# Designing a nanobody against the mRNA interferase RelE/StbE

The starting design is a nanobody that rests its CDR3 loop against the helices and an N-terminal strand of RelE/StbE, an mRNA interferase from Hyphomicrobiales. All structures and binding outcomes here are computed, and none was measured in an experiment.

Target sequence: MKPITYTPSAVRALTKLQKSMRLAIVEKLGRYAETGAGDVRALTGRPGARLRVGDYRIVFIETDDAIQVHAIGHRRDIYD

Starting nanobody: QVQLVESGGGSVQAGGSLRLSCAASGNTSSIYSMGWFRQGPGKEREGVASINTRSGSTYYTDSVKGRFTISQDNAKNTIYLQMNSLKPEDTAMYFCAGTLLRYDLTLYGFAYDYWGRGTQVTVSS

The binder's Phe110 sits in a largely hydrophobic patch that includes target Val26, which binder Leu101 and Leu105 also touch. Binder Tyr108 lies along the strand, and Tyr103 against a helix. Every swap below is in the binder.

## 1. What do Y103G and D113E do?

Tyr103 lies against target Glu27, Gly30, Arg31 and Glu34, and Asp113 against target Lys19. Predicted binding is about the same, so the starting design stays. Gly103 only grazes the target, while Glu113 meets target Leu23. Binder Tyr32 and Arg102 gain a hydrogen bond and a salt bridge, respectively, to target Glu34, which may offset the lost ring.

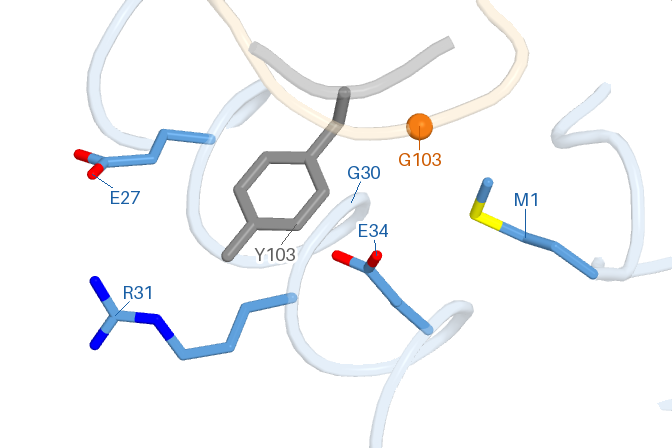
Y103G near target Met1, Glu27, Gly30, Arg31 and Glu34, with the old side chain gray, the new orange and the target blue. In every panel, a dashed line is a polar contact in that particular model; the text follows the consensus of the predictions, so the two can differ.

## 2. How do Y103R and F110I fare?

Tyr103 covers the helix, and Phe110 nestles among target Tyr6, Val11, Leu14, Arg22 and Val26. Computed binding goes down. The mutant has no reliable pose, perhaps because two broad aromatic surfaces disappear together.

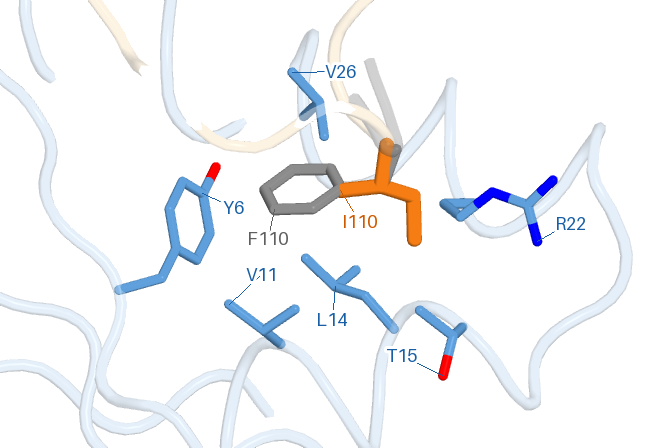
F110I amid target Tyr6, Val11, Leu14, Arg22 and Val26.

## 3. What about Y103G with Y108Q?

Tyr103 leans on the helix, while Tyr108 touches target Thr5, Tyr6 and Val11 and hydrogen-bonds to Tyr6's backbone. The pair is predicted to weaken binding. No clear placement emerges, and this interface may have too little support elsewhere to spare both rings.

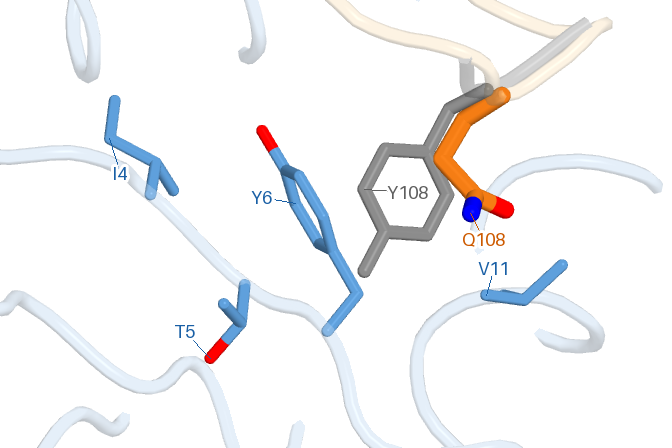
Y108Q, overlaid on the earlier pose, near target Thr5, Tyr6 and Val11.

## 4. What follows from Y108L and F110Y?

Both original rings touch target Tyr6 and Val11. Predicted binding is weaker, and the pose is uncertain. Leucine cannot supply Tyr108's hydrogen bond, but neither swap can be blamed individually.

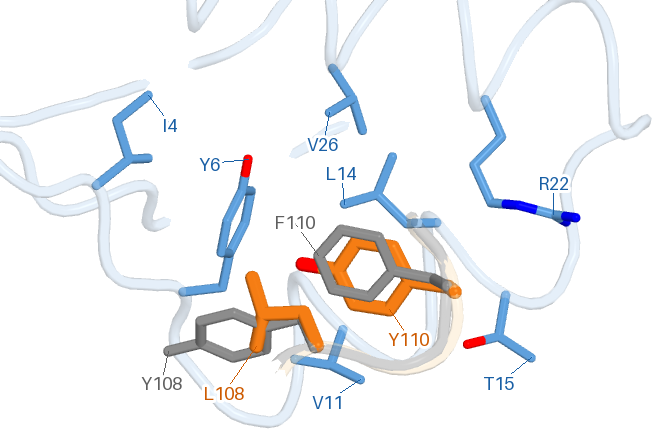
F110Y and Y108L on the earlier pose, near target Tyr6, Val11 and Arg22.

## 5. And Y103H with Y108T?

These tyrosines hold the target's helix and strand, respectively. Replacing them is computed to be unfavorable. The new contacts are unresolved, though the smaller side chains plausibly cover less of each surface.

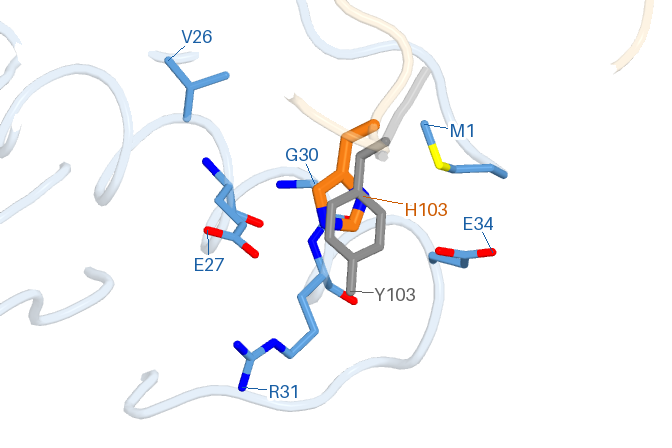
Y103H on the earlier pose, beside target Glu27, Gly30, Arg31 and Glu34.

## 6. What do S29D and D104L change?

Binder Ser29, in CDR1, has no lasting target contact, and Asp104 just brushes target Met1. Expected affinity is essentially unchanged, and neither swap is kept. Asp29 makes no steady contact, Leu104 grazes target Val26, and binder Tyr103 loses its packing against target Glu27. Neither new side chain appears to add much.

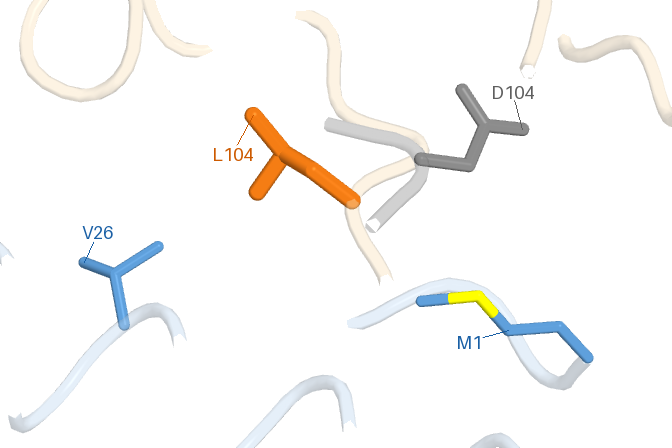
D104L with target Met1 and Val26.

## 7. How does L105Y combine with F110V?

Leu105 and Phe110 both press against target Val26. The combination is expected to reduce affinity. No dependable pose results; valine may underfill the hydrophobic patch, or tyrosine may crowd its edge.

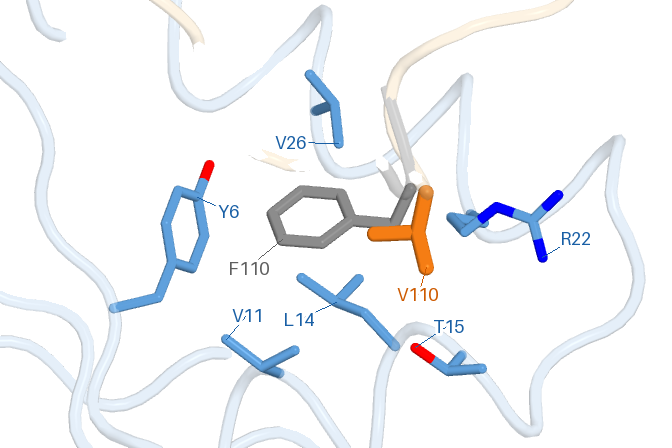
F110V on the earlier pose, among target Tyr6, Val11, Leu14 and Val26.

## 8. What if L105Y comes with Y108V?

Leu105 meets target Val26, and Tyr108 bonds to the strand. Computed binding drops, leaving the placement unclear. L105Y is a suspect in both this mutant and the previous one, but each also loses an aromatic contact.

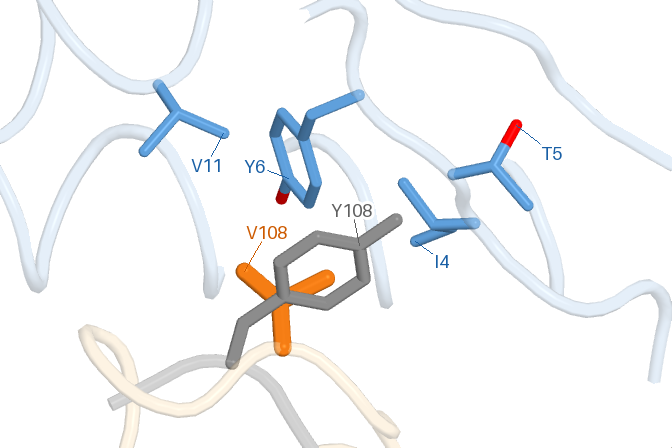
Y108V beside target Ile4, Thr5, Tyr6 and Val11.

## 9. What happens with Y108F and D113E?

Tyr108 hydrogen-bonds to target Tyr6, and Asp113 touches target Lys19. Predicted binding is weaker, with no trustworthy pose. Phenylalanine keeps the ring but lacks the hydroxyl, hinting that a polar group matters here, although D113E could contribute.

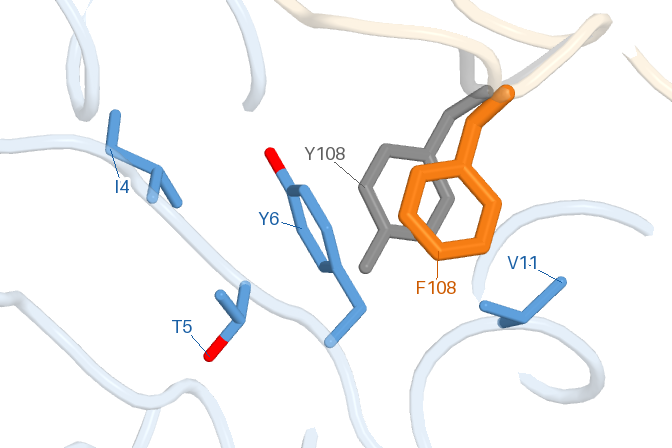
Y108F facing target Ile4, Thr5, Tyr6 and Val11.

## 10. Where do Y103L and Y108I lead?

Tyr103 reaches target Glu34, and Tyr108 the backbone of target Tyr6. These swaps are predicted to weaken binding, so the start remains the best design so far. The mutant cannot be placed reliably, possibly because aliphatic side chains offer neither flat faces nor polar tips.

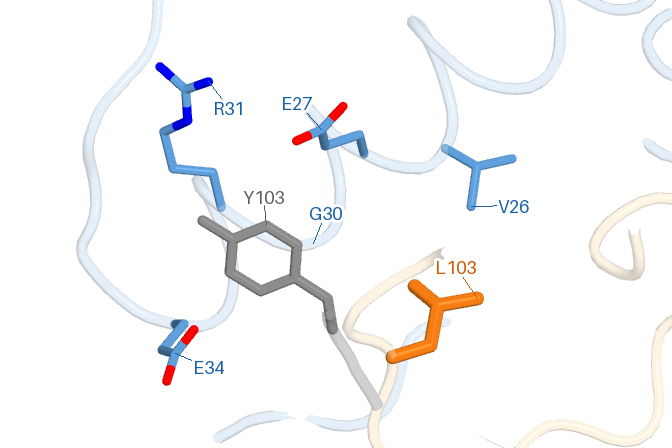
Y103L on the earlier pose, near target Glu27, Gly30, Arg31 and Glu34.

## 11. What about D104V with D113E?

Asp104 skims target Met1, and Asp113 rests on target Lys19. Predicted binding is far stronger, making this the best design so far. Val104 lightly touches target Met1 and Val26, and the longer Glu113 reaches target Leu23.

The binder's CDR2 also engages: Asn52 contacts target Met1, Ser57 hydrogen-bonds to that residue's backbone, and Arg54 forms a salt bridge with target Glu34. Removing a charge beside hydrophobic residues may let the nanobody settle closer, though neither swap is tested alone.

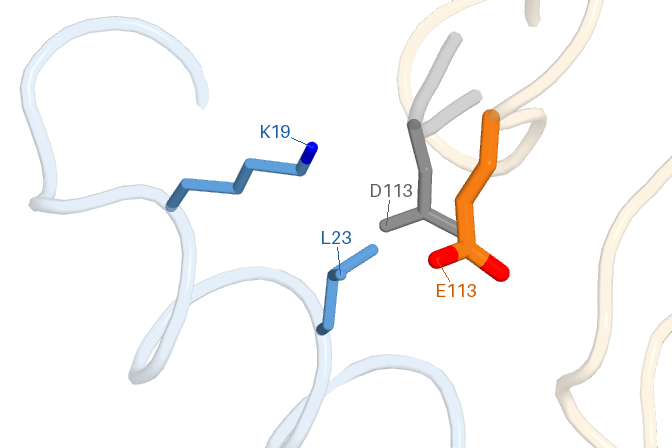
D113E with target Lys19 and Leu23.

## 12. How do S57W and T106I fare?

Binder Ser57 and Thr106 now hydrogen-bond to the backbones of target Met1 and Ile4, respectively. Computed binding falls sharply, and the swaps are dropped. Both replacements make only glancing contact, and binder Asn52 and Arg54 lose their partners. Small hydroxyl groups probably suit this exposed backbone better than hydrophobic bulk.

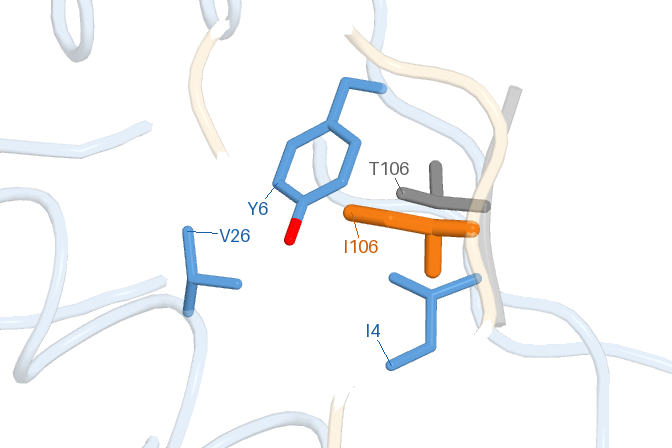
T106I near target Ile4, Tyr6 and Val26.

## 13. What do Y103G and Y108Q do in this background?

Tyr103 spans its helix site and makes a backbone hydrogen bond to target Glu27, while Tyr108 still holds the strand. The pair is expected to enhance affinity and is carried forward. Gly103 skims the surface, Gln108 lies against target Tyr6, and binder Tyr59 gains contact with target Thr5. The binder's Arg54 salt bridge and Glu113 contact are lost.

These contacts do not readily explain the gain. The same swaps were unfavorable in mutant 3, so their effect depends on the background, perhaps through support from CDR2.

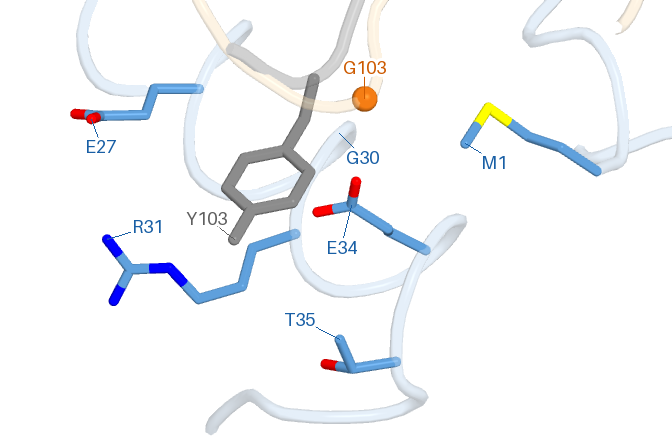
Y103G beside target Met1, Glu27, Gly30, Arg31 and Glu34.

## 14. What comes of G103Y and F110Y?

Gly103 has only light contacts, while Phe110 fills the patch around target Val11, Leu14 and Val26. Computed binding goes up, and both swaps are kept. Tyr103 regains its helix contacts, the Arg54 salt bridge returns, and binder Arg102's backbone bonds to target Glu27. Tyr110 touches target Val11 and Thr15, with a backbone hydrogen bond to target Arg22. Its hydroxyl may suit the patch's polar rim, but restoring Tyr103 could equally explain the gain.

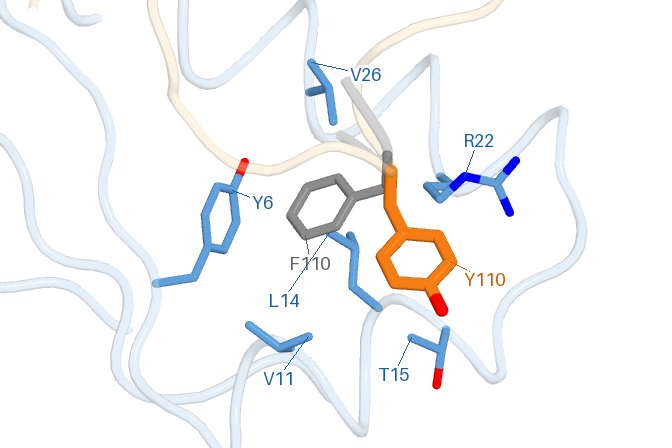
F110Y amid target Val11, Leu14, Thr15 and Arg22.

## 15. How does N52F combine with T106V?

Binder Asn52 touches target Met1, and Thr106 both contacts target Ile4 and bonds to its backbone. The pair is computed to be highly unfavorable and is discarded. No reliable pose remains. Valine mimics threonine's shape without its hydroxyl, so the lost bond is a plausible cause, as is crowding by Phe52.

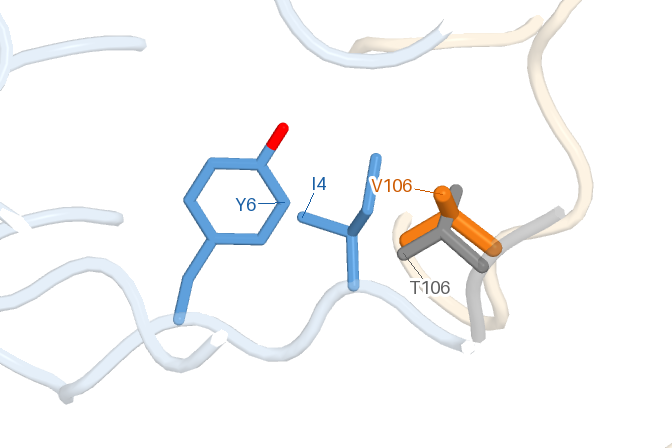
T106V with target Ile4 and Tyr6.

## 16. What happens with V104D and Q108Y?

Val104 brushes target Met1 and Val26, and Gln108 rests against target Tyr6 and Val11. With both starting residues back, predicted binding is much weaker, and the mutant is set aside. Its pose is uncertain. A charge returning beside hydrophobic residues would fit the result of mutant 11, though Tyr108 may also suit this loop less well.

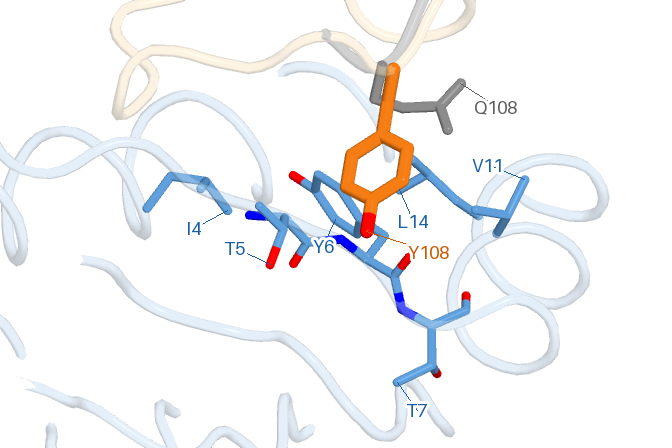
Q108Y on the earlier pose, near target Thr5, Tyr6 and Val11.

## 17. What do S57A and Y59L change?

Binder Ser57 bonds to target Met1's backbone, and Tyr59 covers target Pro3 and Thr5. The swaps are expected to reduce affinity greatly and are not kept. Ala57 loses steady contact, Leu59 retains only Pro3, and binder Asn52, Tyr103 and Thr106 each lose an interaction. This suggests that CDR2 helps seat CDR3.

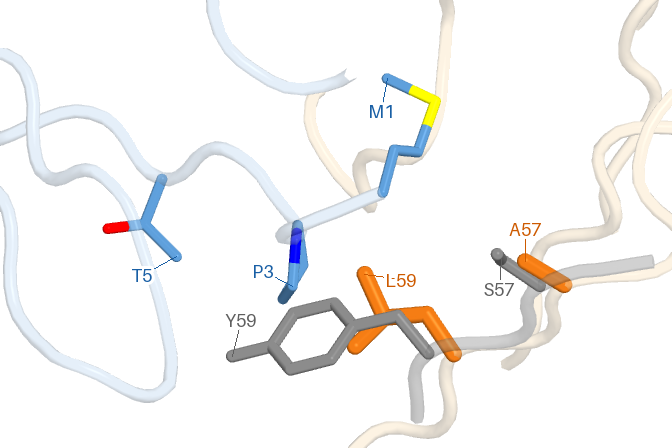
Y59L and S57A with target Met1, Pro3 and Thr5.

## Which design comes out best?

Mutant 14 does, with far stronger predicted binding than the start. It carries D104V, Y108Q, F110Y and D113E.

Final nanobody: QVQLVESGGGSVQAGGSLRLSCAASGNTSSIYSMGWFRQGPGKEREGVASINTRSGSTYYTDSVKGRFTISQDNAKNTIYLQMNSLKPEDTAMYFCAGTLLRYVLTLQGYAYEYWGRGTQVTVSS

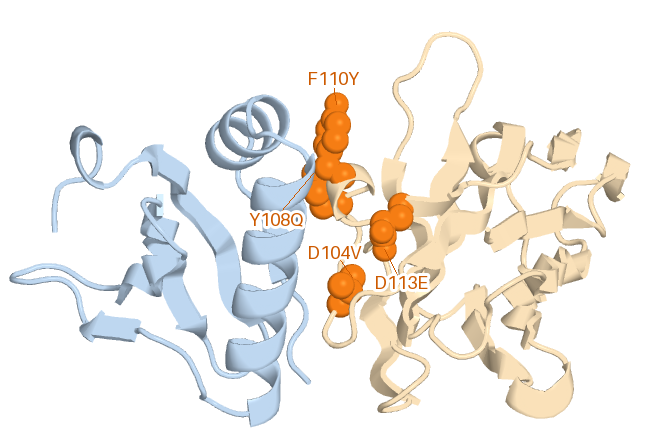
The final complex, with the target pale blue, the binder pale orange and side chains that differ from the start as orange spheres.

## What does this target want from a binder?

The predictions favor a binder that holds the target's N-terminal stretch as well as its helices. Along that stretch, they prefer small hydroxyl side chains at binder positions 57 and 106 for backbone hydrogen bonds, supported by Asn52, Leu105 and the ring of Tyr59. On the helices, they favor aromatic residues at binder positions 103 and 110, with Arg54 opposite target Glu34. Uncharged Val104 together with Glu113 brings the largest predicted gain, and polar Gln108 is favored only once that pair is present.

The predictions argue against returning aspartate to 104, putting smaller aliphatic residues at 110, or placing nonpolar side chains at 57, 106 or 108. Because every swap came in a pair, these preferences are inferences and can shift with the rest of the interface.